The target was a bacterial polymerase beta nucleotidyltransferase domain-containing protein.

Target sequence: MELDTVTVTQRKEALERELHRIIATLIEQYKPEKIILFGSLATGRMHEWSDIDLLIIKETDKRPLDRPTDIMAMRNYPRIAMDIFIYTPQELAYLMKHGSQFIEEILEQGKVLYEKDNQGVASSSA

Starting minibinder sequence: SEIVRELIAALDAHRPTDIDVDILEELAEGYDEEAREYVEKIREAKEKRDSSEGEDRRYYEKQYRNAVLNFLLYLIFEEIPREQ

Predicted starting complex, target first:
Amino acid sequence: MELDTVTVTQRKEALERELHRIIATLIEQYKPEKIILFGSLATGRMHEWSDIDLLIIKETDKRPLDRPTDIMAMRNYPRIAMDIFIYTPQELAYLMKHGSQFIEEILEQGKVLYEKDNQGVASSSA
Amino acid sequence: SEIVRELIAALDAHRPTDIDVDILEELAEGYDEEAREYVEKIREAKEKRDSSEGEDRRYYEKQYRNAVLNFLLYLIFEEIPREQ
């Protein structure tokens, strides 16, 4: 009997369900520029204590200290452990330009779950 | 630029759990009262983590890590104008 496998599978399903719910809420209500999943759920190296790890790129004038408050009410029940980092596009660009390994790893190994379409490419026939 | 590089390296290298808050307090004195507000948040989260066990400790560890990273982010972008 592979109890660890069953437990990890149940954990994964619960995390993915919550992930889909919070992503939809963030897109509709917070309106970020980009959402990147990273960590064990993004790499697939899951264990029974795995968490949701998100990097959110959002245009905002709010201080880093105050940004978590904007999305706290969107993290509905049940309480699932999440790491959510909220950076502006300018902050992200600066850290990338200056070689932040933390940011580089997220961008290389993470999965972009949402990106606001800034290309303006709808089919010209549409 | 040297100060910003050191701050970015701190953000990258010191998974926030190992940072001495008294050092952060001293660092904040070189900036402004807002910087002290970040350090107070860090101190509060560290105290909750240190007084917790099991899953609660894991939860407060994340709060502590986030507080430190937000402080470092603040300092990095306060330094950019000063290097002009």

All structures and changes in binding were computed, not measured.

The first step made the binder replacements K41V and L69N, and the takeaway was a predicted improvement in binding. In helix 3, V41 lay against target L65 as the lysine had. In helix 4, N69 kept the leucine's contact with target F85 and added a hydrogen bond to target Y87. Giving that tyrosine a polar partner may have helped, although neither replacement was tested alone. Both were carried forward.

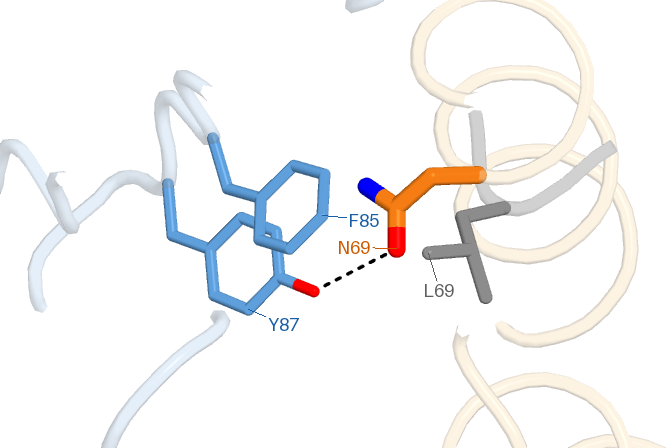
L69N beside target F85 and Y87, with the old side chain in gray, the new one in orange and target residues in blue. Dashes in these pictures mark polar contacts in a single prediction; the description keeps to bonds found in a majority of the models.

The D12A and N69Q variant, modelled with the target, appeared to be a much weaker binder. In helix 1, D12 had hydrogen-bonded to target S100 and the backbone of target Q101 and F102, which an alanine side chain cannot do. Q69 preserved the bond to target Y87, making the missing aspartate the likelier cause.

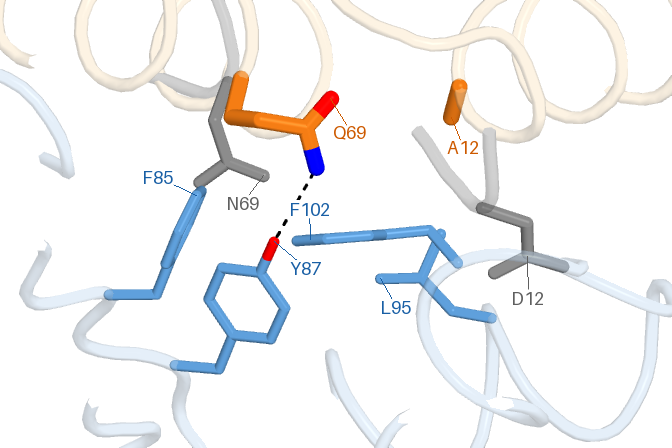
D12A and N69Q near target F85, Y87, L95 and F102, with the old binder laid onto the new pose.

Predicted affinity after Y59E and N66D stood far below that of the best design so far. In helix 4, Y59 had rested on target R79 and I80, whereas E59 found no lasting partner. D66 brought a negative charge close to target D83. Lost packing and charge repulsion could both have contributed.

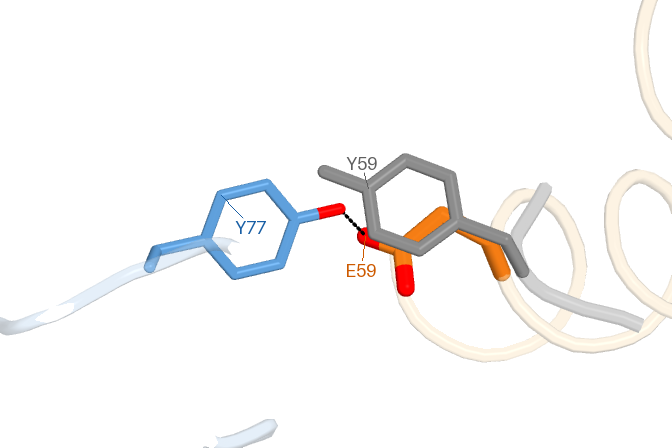
Y59E and target Y77, with the old binder superimposed on the new pose.

For V41K and R65E, the prediction was that binding deteriorated. The restored K41 still touched target L65. In helix 4, however, the salt bridge from R65 to target D83 gave way to a pairing of like charges, again suggesting that acidic side chains were unwelcome there.

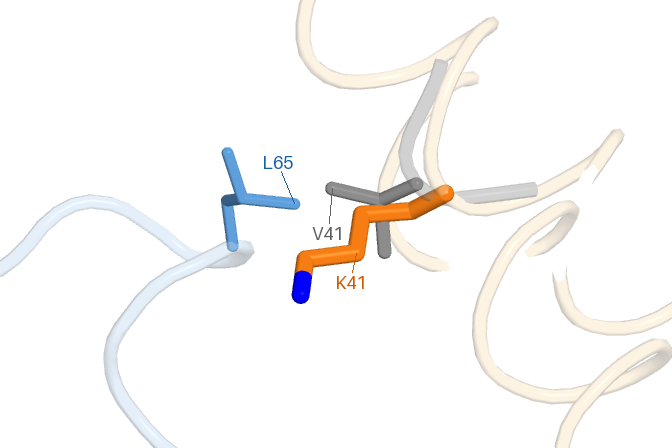
V41K beside target L65.

Modelled in the complex, the V41F and L73R variant seemed to bind far more weakly. F41 maintained contact with target L65. In helix 4, L73 had fitted against target P64, Y87 and E91. R73 gained a hydrogen bond to the backbone of target I86, but lost the packing on target E91 and approached target R67, whose positive charge probably repelled it.

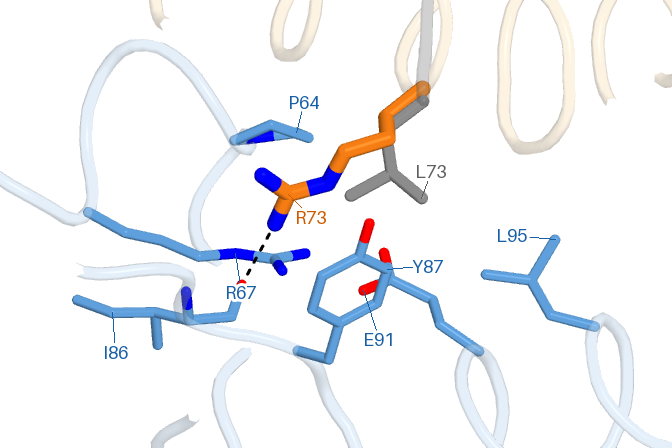
L73R among target P64, R67, I86, Y87, E91 and L95.

After D12Q and E34M, computed affinity fell well short of that of the best design so far. The longer, neutral Q12 only grazed target S100 and made none of the aspartate's hydrogen bonds. In helix 3, M34 still leaned on target R63 but could not form the glutamate's salt bridge. Polar anchoring was thus lost on separate helices.

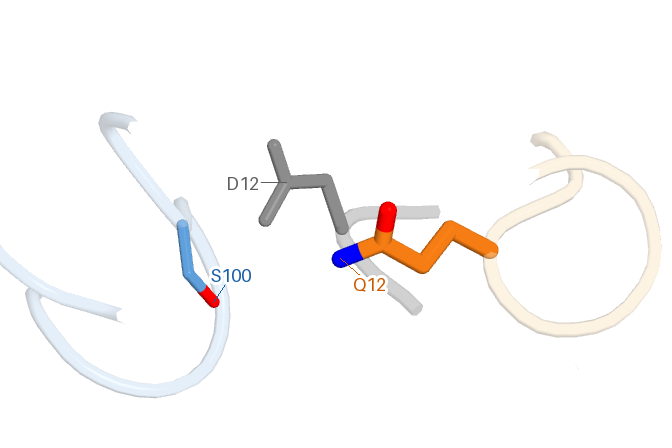
D12Q and target S100, with the old binder laid onto the new pose.

The next step combined D12N and Y38L, and predicted binding deteriorated sharply. N12 hydrogen-bonded to the backbone of target G99 and Q101, but no longer to target S100 or F102, so similar size did not reproduce the carboxylate's interactions. In helix 3, L38 still touched target L65 but lacked the tyrosine's bond to that residue's backbone and its contact with target P64.

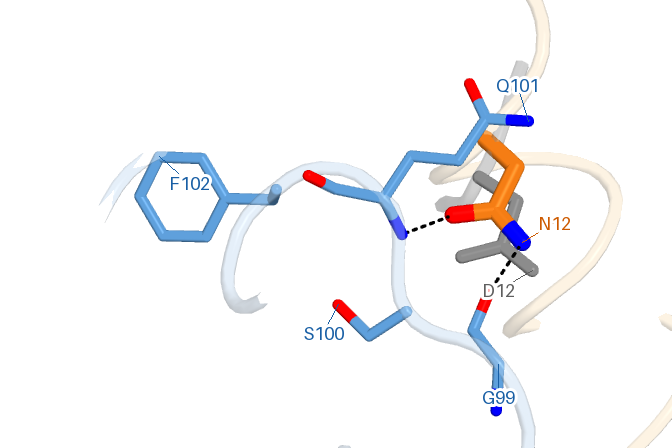
D12N near target G99, S100, Q101 and F102, with the old binder overlaid on the new pose.

The H14K and L73W variant emerged from modelling as a much weaker binder. In a binder loop, K14 retained the histidine's contact with target F102. W73 hydrogen-bonded to target Y87 and reached target L95, but both it and binder Y38 lost contact with target P64. The indole may have been too bulky for the space that leucine filled.

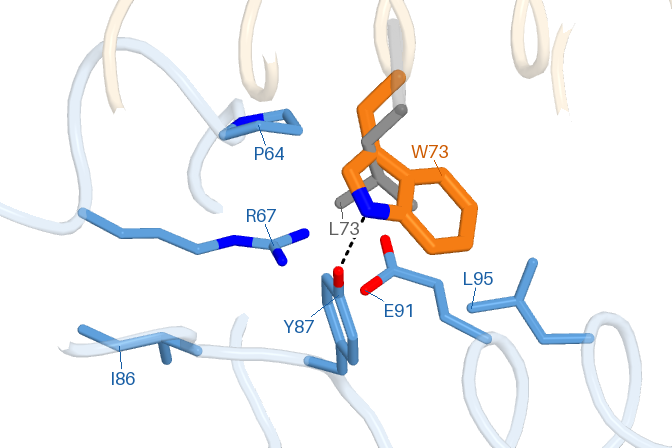
L73W among target P64, R67, I86, Y87, E91 and L95.

Expected affinity after R58E and Y59S lay below that of the best design so far. In helix 4, R58 had formed a salt bridge with target D51, despite sitting near the positive target R11. E58 merely brushed target W49, and the small S59 gave up the tyrosine's packing. The binder also shifted, and its D12 lost hold of target S100.

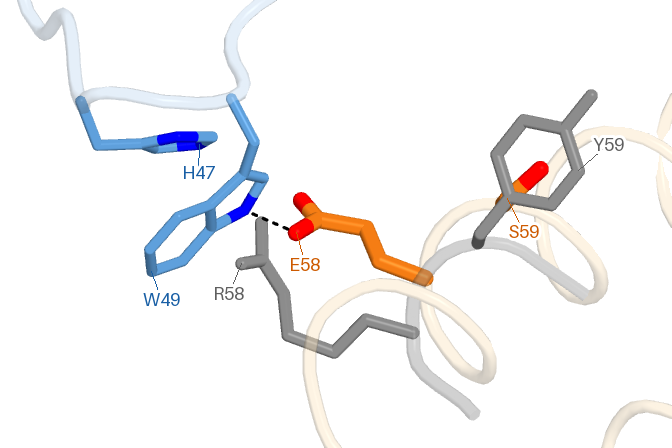
R58E and Y59S with target H47 and W49, the old binder laid onto the new pose.

With Y38I and R58F, the takeaway was a large predicted loss of binding. Like leucine before it, I38 touched target L65 without bonding to its backbone or reaching target P64. F58 traded the salt bridge with target D51 for contact with target W49. Hydrophobic packing apparently did not make up for the lost interactions.

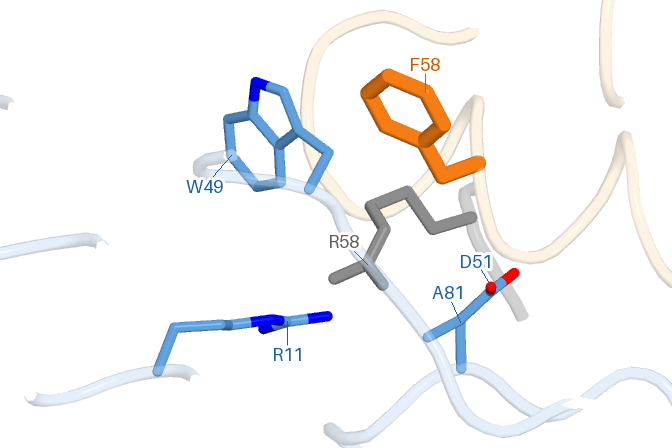
R58F near target R11, W49, D51 and A81.

The modelled L11E and E34P variant was seemingly a weaker binder. In helix 1, L11 had lain against target L95, whereas the charged E11 made no stable contact. P34 scarcely reached target R63 and forfeited the salt bridge. Either loss could have accounted for the decline.

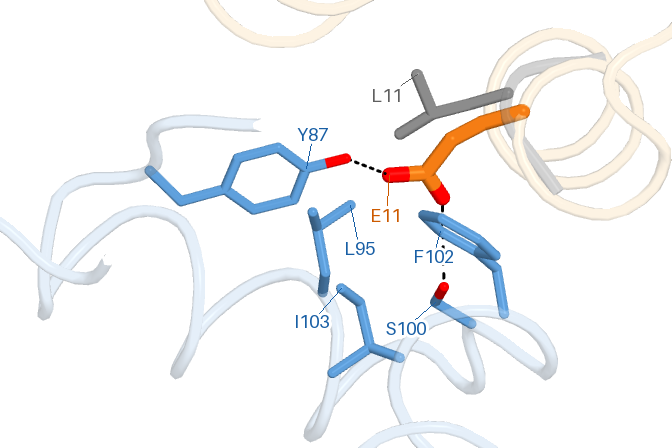
L11E with target Y87, L95, S100, F102 and I103.

Predicted affinity after E34D and I80L was lower than that of the best design so far. D34 kept the salt bridge to target R63, and L80, in helix 4, kept the packing against target Y94. The contacts did not explain this result.

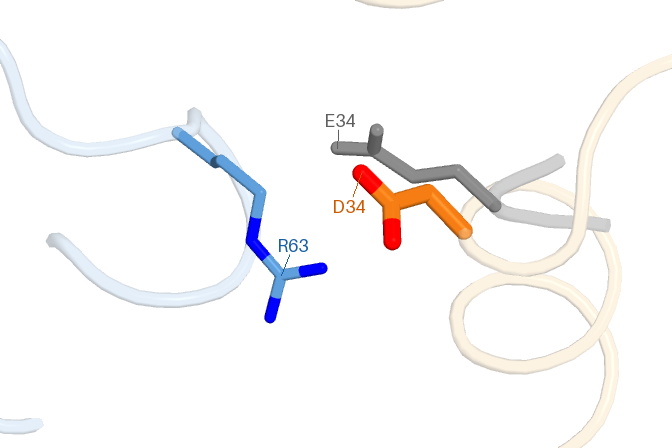
E34D beside target R63.

For L11E paired with R65F, binding was predicted to worsen. This time E11 touched target F102 in place of target L95. F65 exchanged the salt bridge to target D83 for packing against target F85 and F102, while binder D12 lost its hydrogen bond to target S100. Placing a carboxylate among hydrophobic residues may have been costly, but its effect was not isolated.

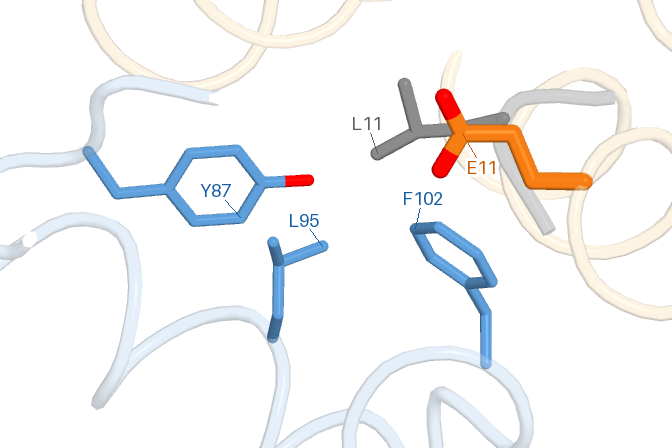
L11E near target Y87, L95 and F102.

The L11N and Y38W variant, modelled with the target, looked far weaker as a binder. N11 left target L95 and only skimmed target F102. W38, although aromatic, lost the bond to the backbone of target L65 and the contact with target P64. The pose moved and binder D12 again lost its bond to target S100, suggesting disruption beyond the replaced residues.

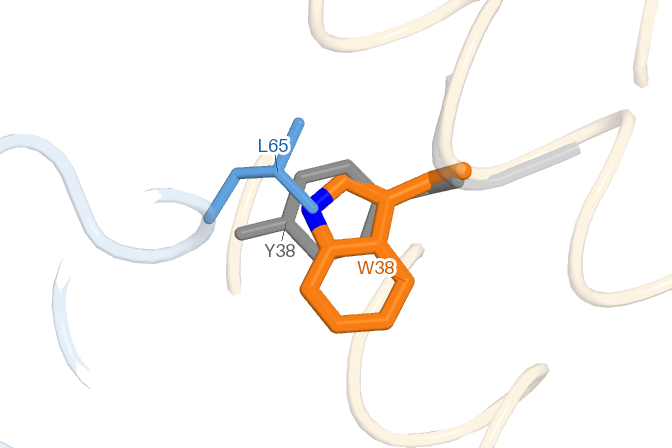
Y38W and target L65, with the old binder superimposed on the new pose.

Computed affinity after R65H and N66V stood above that of the best design so far. H65 gave up the salt bridge and only lightly touched target D83 and F85. Whereas N66 had made glancing contact with the target strand from M82 to F85, V66 settled against target F85, and binder N69 gained packing on target Y87. A better hydrophobic fit plausibly outweighed the lost salt bridge, though the contributions could not be separated. Both replacements were retained.

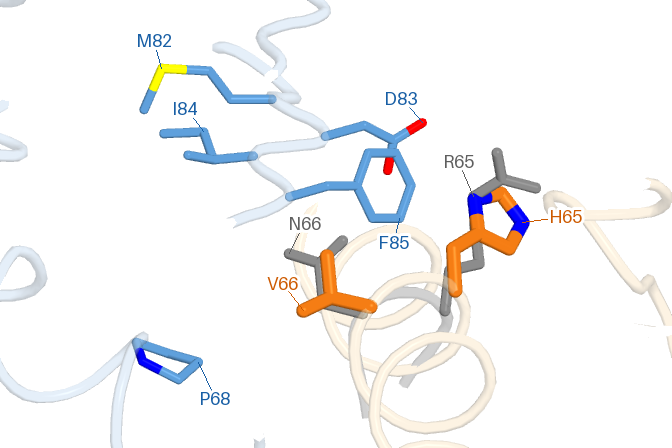
N66V and R65H with target P68, M82, D83, I84 and F85.

With L11Q and V21D, predicted binding deteriorated greatly. L11 had by then only marginal contacts, while Q11 hydrogen-bonded to target Y87 and S100 and lay against target F102. Position 21, in binder helix 2, had no lasting target contact before or after. Binder H14 and I80 lost their packing on target F102 and Y94, respectively, but the contacts gave no clear reason for so large a decline.

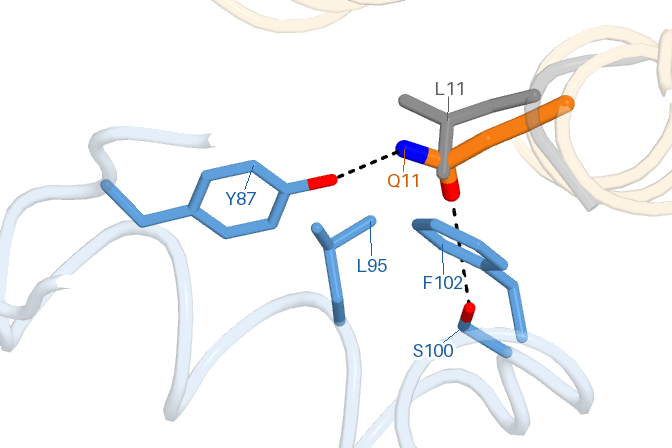
L11Q among target Y87, L95, S100 and F102.

The best design overall carried K41V, R65H, N66V and L69N. It was predicted to bind far better than the starting design, with a confidently modelled interface.

Final sequence: SEIVRELIAALDAHRPTDIDVDILEELAEGYDEEAREYVEVIREAKEKRDSSEGEDRRYYEKQYHVAVNNFLLYLIFEEIPREQ

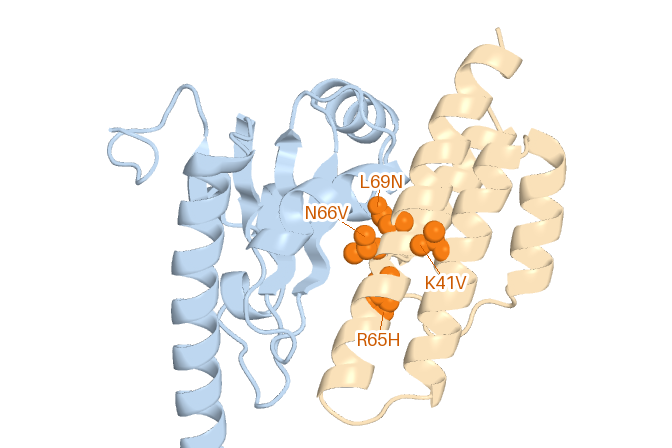
The whole final complex, with the target in pale blue, the binder in pale orange and side chains that differ from the start as orange spheres.

Because replacements came in pairs, preferences at single positions remained inferences. The predictions favored aspartate at binder position 12 to hydrogen-bond with target S100 to F102, glutamate at 34 to pair with target R63, and tyrosine at 38 to engage target P64 and the L65 backbone. They favored compact hydrophobic side chains elsewhere: V41 on target L65, V66 on target F85 and L73 against target P64 and Y87, with N69 supplying a polar partner for that tyrosine. The best design also kept binder R15, R58 and K62 facing the target's acidic D51, D53 and D83 patch, and binder V4, F77 and I80 on target Y94. The predictions disfavored acidic residues near target D51 and D83, bulk or positive charge at binder position 73, polar residues at 11, and every alternative tried for D12 or Y38.